Tuning a nanobody against a TusA family sulfurtransferase

The surface this nanobody covers is a stretch of helix and the strands beside it, where small hydrophobic patches lie among polar and charged side chains. It belongs to a sulfurtransferase TusA family protein from Aeromonadales.

Target sequence: METLDARGWRCPMPLLKVKLWLKSAAAGQQLRLTIDDAGSRQDIPNYLANTAQPFQVVEDHDTHLILVLAKSPKE

Starting nanobody: EVQLVESGGGVVQPGRSLRLSCAASGFTFKYRQMHWVRQAPGKGLEWIGNIYWRGITKYNPSLKSLVTISRDDSTNTLYLQMNSLRAEDTAIYYCARPSLFGSPSTLDFDYWGKGTLVTVSS

Co-folded model of the target and the binder:
Amino acid sequence: METLDARGWRCPMPLLKVKLWLKSAAAGQQLRLTIDDAGSRQDIPNYLANTAQPFQVVEDHDTHLILVLAKSPKE
Amino acid sequence: EVQLVESGGGVVQPGRSLRLSCAASGFTFKYRQMHWVRQAPGKGLEWIGNIYWRGITKYNPSLKSLVTISRDDSTNTLYLQMNSLRAEDTAIYYCARPSLFGSPSTLDFDYWGKGTLVTVSS
Repeated sequence: METLDARGWRCPMPLLKVKLWLKSAAAGQQLRLTIDDAGSRQDIPNYLANTAQPFQVVEDHDTHLILVLAKSPKE
Repeated sequence: EVQLVESGGGVVQPGRSLRLSCAASGFTFKYRQMHWVRQAPGKGLEWIGNIYWRGITKYNPSLKSLVTISRDDSTNTLYLQMNSLRAEDTAIYYCARPSLFGSPSTLDFDYWGKGTLVTVSS
């Protein structure tokens, strides 16, 4: 499973990376993402939910958020 | 060890309200998106709605005005509030946890409760 530690990245950079990853990923590929920027911690889950992309929360700490997101399989 | 247990079903009169509960155990409930699904007698499964971690909800548009989904992460409990119940709301109501790839359209859930029966009759 691909990983990205984006701690220290500021909004909008983590969201832009997620969008690029979703654009290039094959169906069923997964990304483990670590983020700490307050804007990104809100905007990324909202974006994934609004675009029906699956994700799971691994950890929601005061200092960081870890998600696993996946490229939706066809259908 | 993952368990989902629905409760609160029963016989209710039309026009009444009812709140269903789903007790969750065996996983980190507060991190997981949870869904409600129902099945009326002789019908297929109908998705009611979901609630994300931190409480964002989405609803089946046909049911949006009739139902409210909430969660209490301190007690690992999912709720479904139903209002103005009608005979057509008679169904078995299930709570479910989606697989990573689950969506409302695929009903791809890795764990389901056993269901709780709601009968709306005069």

Every structure and change in binding described here is computed, and none has been measured. Residues are numbered sequentially along each chain, not by an antibody scheme. Each candidate is built on and compared with the incumbent, the best design so far.

What does T106G+L107F do? Both binder residues sit in CDR3, and neither keeps up a contact with the target.

Prediction: The pair is predicted to be tolerated, with no real change, and is not kept. The new residues do not engage the target either, which probably explains the indifference.

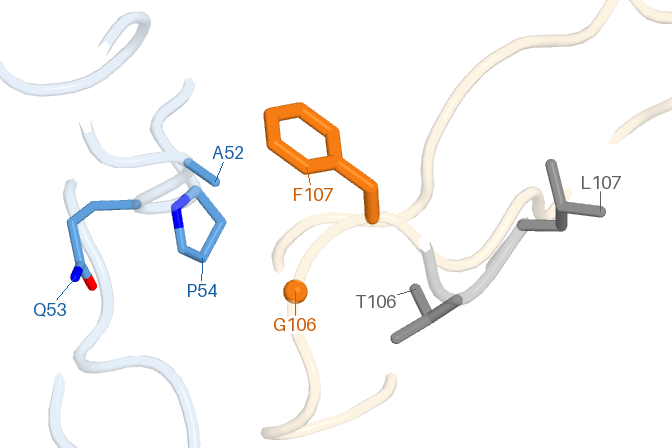
T106G+L107F near target A52, Q53 and P54, with the old binder overlaid on the new pose, old side chains gray, new ones orange and target residues blue. Throughout, dashed lines are the polar contacts of just the one model drawn; some don't hold up in repeat predictions, and the text doesn't count them.

How does K30R+I56R fare? Binder K30, in CDR1, has no lasting contact, while I56, in CDR2, just grazes N46 on the target helix.

Prediction: The effect is computed to be strongly unfavorable. The nanobody can no longer be placed reliably on the target, and this candidate alone cannot tell us which mutation is responsible.

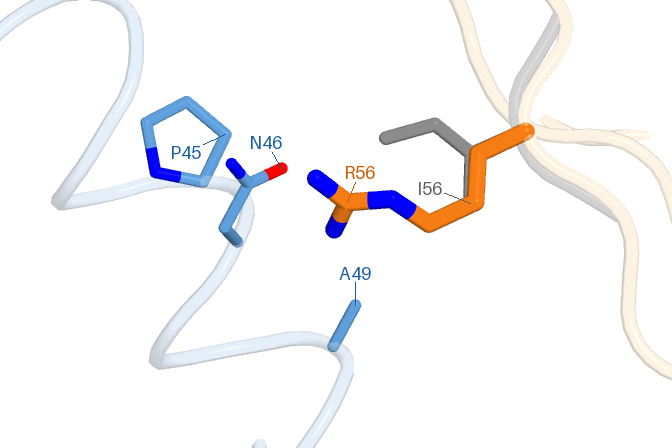
I56R overlaid on the earlier pose, beside target P45, N46 and A49.

What about I56R alone, replacing only that light touch on target N46?

Prediction: It is expected to hurt badly, again leaving the binding position uncertain. I56R is therefore enough to cause such a loss, perhaps because a long, charged side chain fits poorly against this part of the helix.

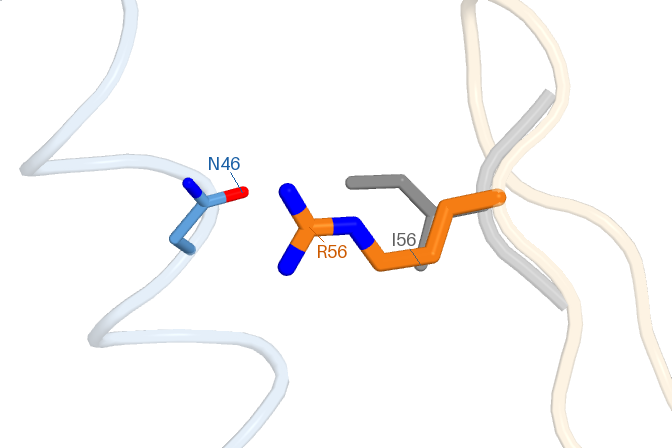
I56R overlaid on the earlier pose, next to target N46.

What happens with W53Y+L100F? Binder W53, in CDR2, lies against target P45, F55, V57 and L65 and hydrogen bonds to D60. Binder L100, in CDR3, touches only target Q56.

Prediction: The predicted effect is positive and large, making this the incumbent. Y53 gives up target L65 but keeps the other contacts, and now rests against D60 as well as bonding to it. F100 spreads across target Q30, P54, F55, Q56, V68 and A70. The binder's R54 also settles onto target Q42 and P45, and its I56 onto N46. A broad ring covering the strands is a plausible source of the gain, though the two mutations cannot be credited separately.

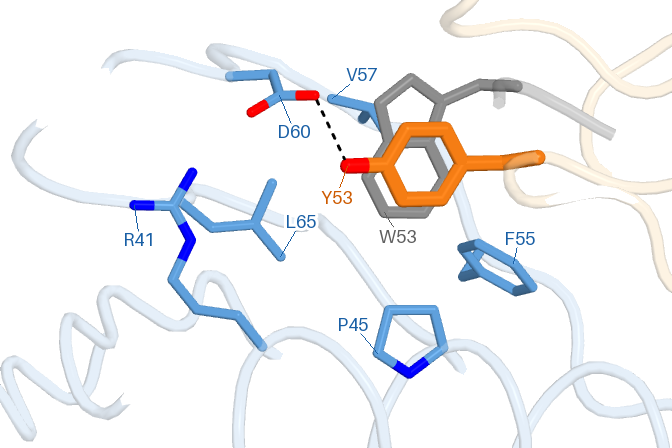
W53Y among target R41, P45, F55, V57, D60 and L65.

How does I56R behave in this new setting, where the binder's isoleucine leans on target N46 and A49?

Prediction: It is predicted to be severely damaging here too, and no dependable complex emerges. Arginine seems a poor substitute for a compact hydrophobic group against the helix.

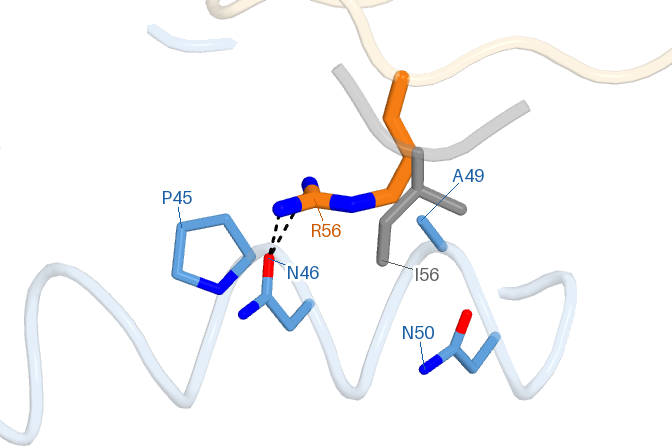
I56R with target P45, N46, A49 and N50.

What follows from Y31I? This CDR1 tyrosine lies along target V57, V58, E59 and D60 and hydrogen bonds to the backbone of D60.

Prediction: The mutation is computed to be unfavorable. I31 touches target V57 and makes a backbone hydrogen bond to Q56. Binder R32 gains a bond to Q56 too, Y53 trades target F55 for L65, and F100 loses target Q30 and P54. Isoleucine probably lacks the reach to follow the strand, and it has no hydroxyl to offer.

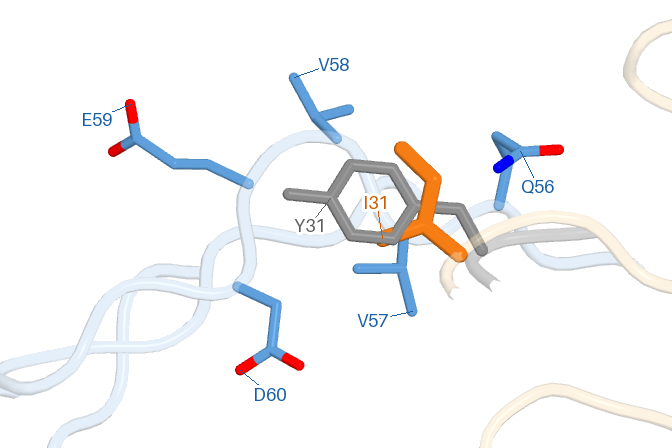
Y31I along the target strand from Q56 to D60.

Does R54Q change anything? In the incumbent, this CDR2 arginine rests on target Q42 and P45.

Prediction: The predicted effect is neutral, so the incumbent stays. Q54 keeps the contact with target P45 and hydrogen bonds to N46 and the backbone of Q42. Those bonds may only repay the cost of taking polar groups out of water.

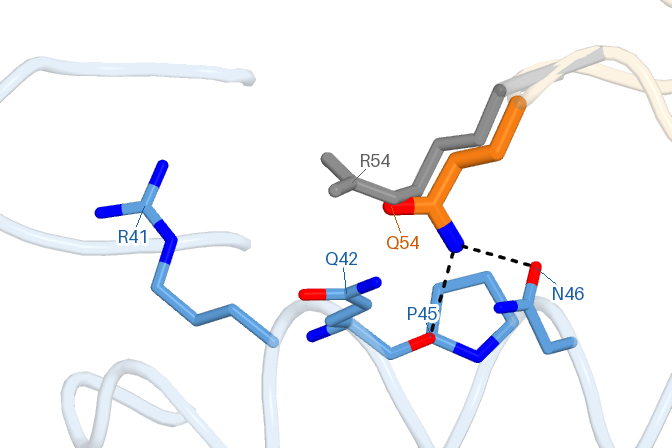
R54Q beside target R41, Q42, P45 and N46.

What does K30R do by itself? The binder's lysine now brushes target D60.

Prediction: It is predicted to be advantageous and joins the incumbent. R30 lies against target D60, forms a salt bridge with it and hydrogen bonds to its backbone. Arginine's broad charged tip likely engages the acid and the backbone together more easily than lysine can. Its earlier pairing with I56R gave no sign of this.

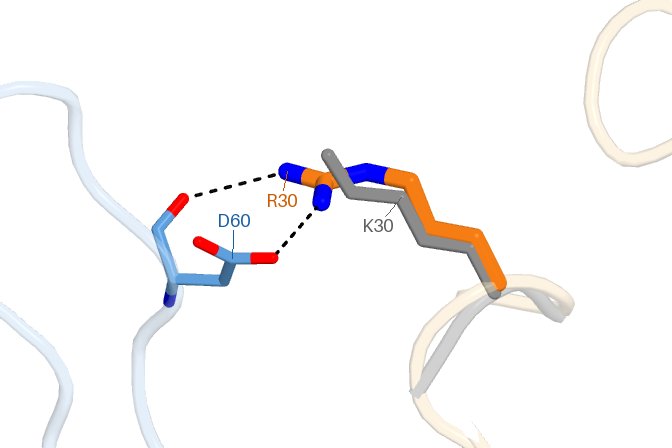
K30R next to target D60.

What comes of Y52R+R54Y in CDR2? Binder Y52 covers target A49 and F55, and R54 contacts target Q42 and P45.

Prediction: The pair is expected to hurt greatly, and there is no trustworthy placement from which to read contacts. Putting a charge on the hydrophobic patch under Y52 is a possible cause, but the tyrosine at 54 could contribute.

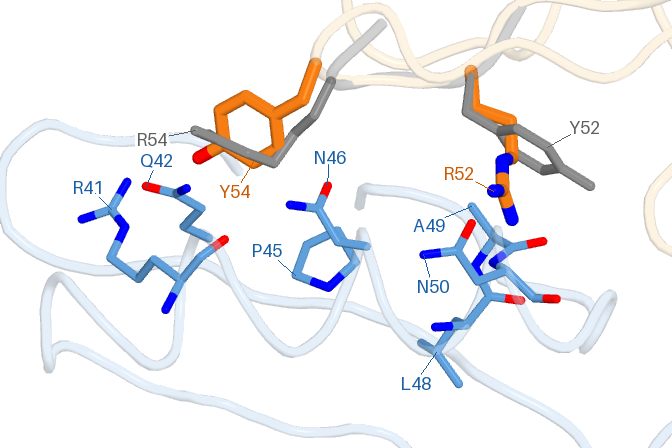
Y52R+R54Y overlaid on the earlier pose, near target R41, Q42, P45, N46 and A49.

And R32H+Y53R? Binder R32, in CDR1, only skims target Q56, whereas Y53 sits against target P45, F55, V57 and D60 and hydrogen bonds to the last.

Prediction: The predicted effect is sharply negative, with no convincing bound arrangement. Even with an acid nearby, arginine may be unable to replace a ring in such a hydrophobic spot, although its effect is not separated from that of R32H.

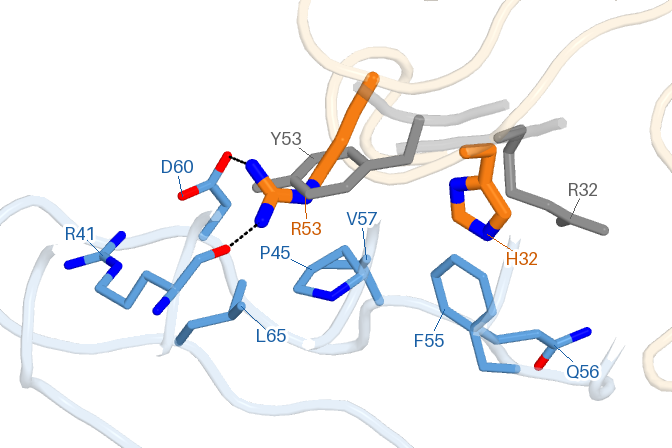
R32H+Y53R with target P45, F55, Q56, V57 and D60.

What is the effect of P104G? This CDR3 proline has no persistent contact with the target.

Prediction: It is computed to be highly unfavorable. Glycine makes no stable contact either, but binder F100 loses target Q30 and P54, and binder F101 loses target G28. Proline restricts a backbone and glycine frees it, so P104 may hold the loop in a shape that presents both rings.

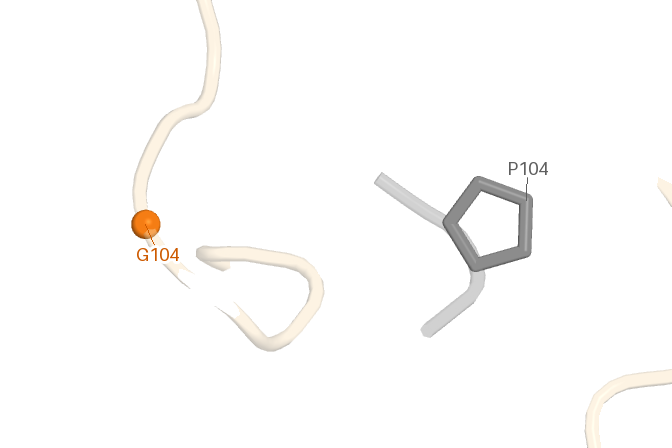
P104G with the old binder overlaid on the new pose and no target residue close enough to draw.

Where does R54L lead? It replaces the binder arginine lying on target Q42 and P45 with a shorter, uncharged side chain.

Prediction: This mutation is expected to help, and it is carried forward. L54 touches the same residues, while binder I56 slips off target A49, so the contacts do not explain the gain. Leucine may offer a better nonpolar surface for P45. Removing a positive charge near target R41 seems insufficient by itself, since glutamine did that too.

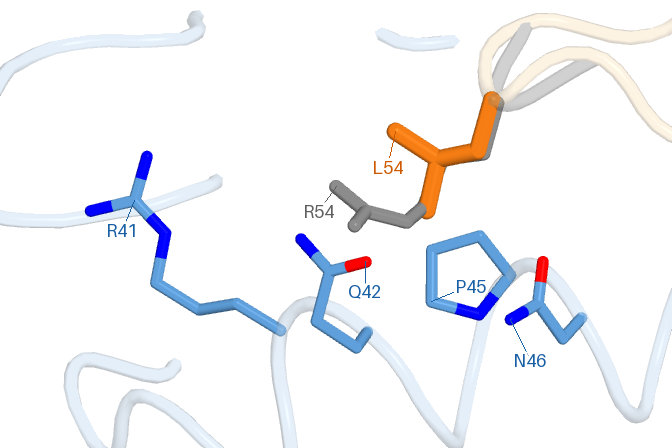
R54L beside target R41, Q42, P45 and N46.

How about Y31H+F100V? Binder Y31 follows the target strand from V57 to D60, and F100 spans target Q30, P54, F55, Q56, V68, L69 and A70.

Prediction: Together they are predicted to be very damaging. H31 holds only target V57, with a hydrogen bond to its backbone, and V100 reaches only Q56. Binder F101 also loses target P73. Both smaller side chains cover less surface, and either or both could account for the loss.

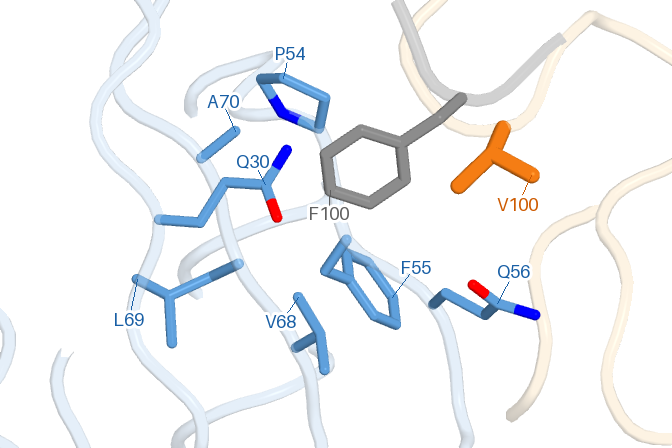
F100V facing target Q30, P54, F55, Q56, V68, L69 and A70.

What does Y31M+I56Y bring? Binder Y31 supplies its strand contacts and the bond to the backbone of target D60, while I56 rests on target N46.

Prediction: The predicted effect is strongly negative. M31 still lines target V57, V58 and E59 but misses D60, and Y56 moves to A49 and N50, hydrogen bonding to N50. Binder K58 shifts its own bond with N50 to that residue's backbone, Y53 gains target L65, and F101 loses target P73. The lost bond to D60 or the added bulk at 56 may outweigh the new contacts.

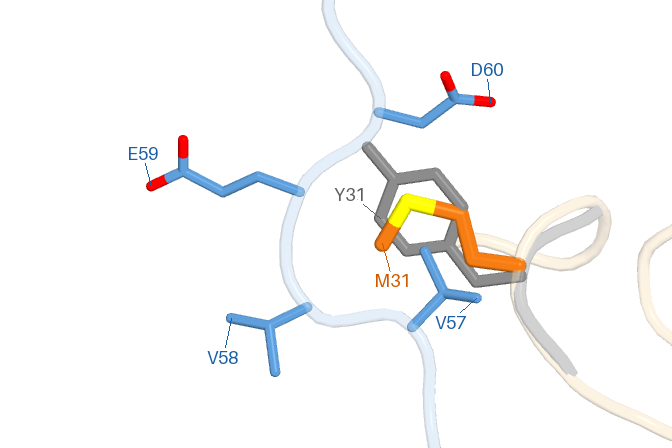
Y31M along target V57, V58, E59 and D60.

How does CDR2 respond to Y52P+I56L? Binder Y52 lies over target A49 and F55, and I56 meets target N46.

Prediction: The combination is computed to be very unfavorable, leaving the nanobody's position unresolved. Proline removes an aromatic ring and might distort the loop, but the share due to leucine is unknown.

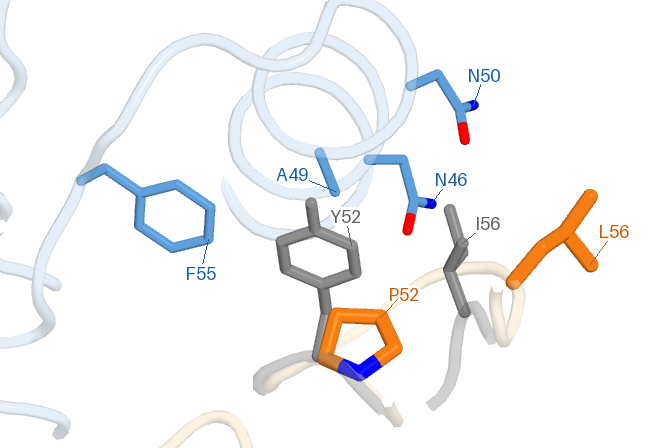
Y52P+I56L near target N46, A49, N50 and F55.

What does P104G do now that the binder carries L54? The proline still has no regular partner on the target.

Prediction: Once more it is expected to hurt substantially. G104 makes glancing contact with target P73, while binder F100 loses target Q30 and F101 loses G28 and P73. The repeated loss of ring contacts supports the idea that proline shapes CDR3.

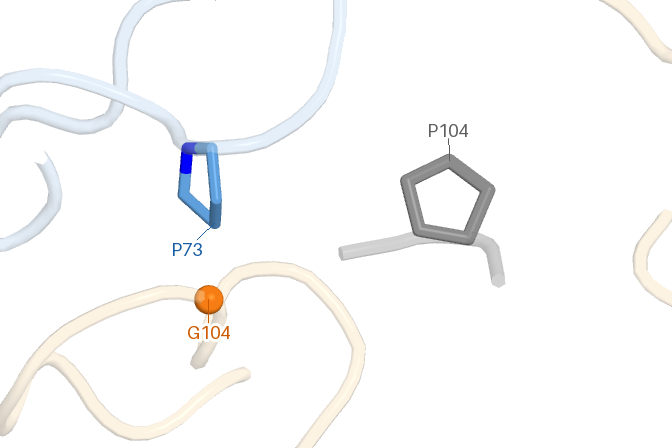
P104G near target P73, with the old binder overlaid on the new pose.

The best design overall carries K30R+W53Y+R54L+L100F. It is predicted to be far better than the start, and its interface is modelled with confidence.

Final nanobody: EVQLVESGGGVVQPGRSLRLSCAASGFTFRYRQMHWVRQAPGKGLEWIGNIYYLGITKYNPSLKSLVTISRDDSTNTLYLQMNSLRAEDTAIYYCARPSFFGSPSTLDFDYWGKGTLVTVSS

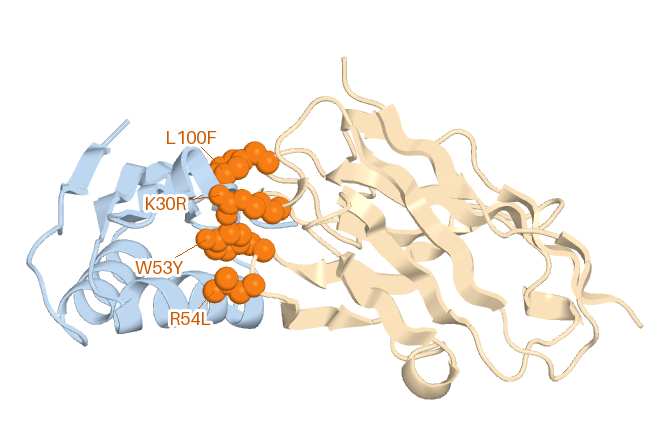
The whole final complex, with the target pale blue, the binder pale orange and the side chains changed from the start as orange spheres.

Along the target's strands, the predictions favor aromatic side chains. Binder Y31 follows target V57 through D60, F100 covers the patch around target Q30, P54 and A70, and F101 extends that coverage to target G28 and P73. Target D60 is a polar focal point, accepting a salt bridge from an arginine at binder position 30 and hydrogen bonds from tyrosines at 31 and 53.

Against the helix, they favor a mostly uncharged CDR2 face: tyrosines at 52 and 53 over target A49 and P45, leucine at 54 on Q42 and P45, and isoleucine at 56 on N46, with binder K58 bonding to target N50. They argue against arginine at 56, isoleucine at 31 and glycine at 104, where proline appears to matter without touching the target. Other smaller residues at 31 or 100, and losing the rings at 52 or 53, also look risky, though that evidence comes only from paired mutations.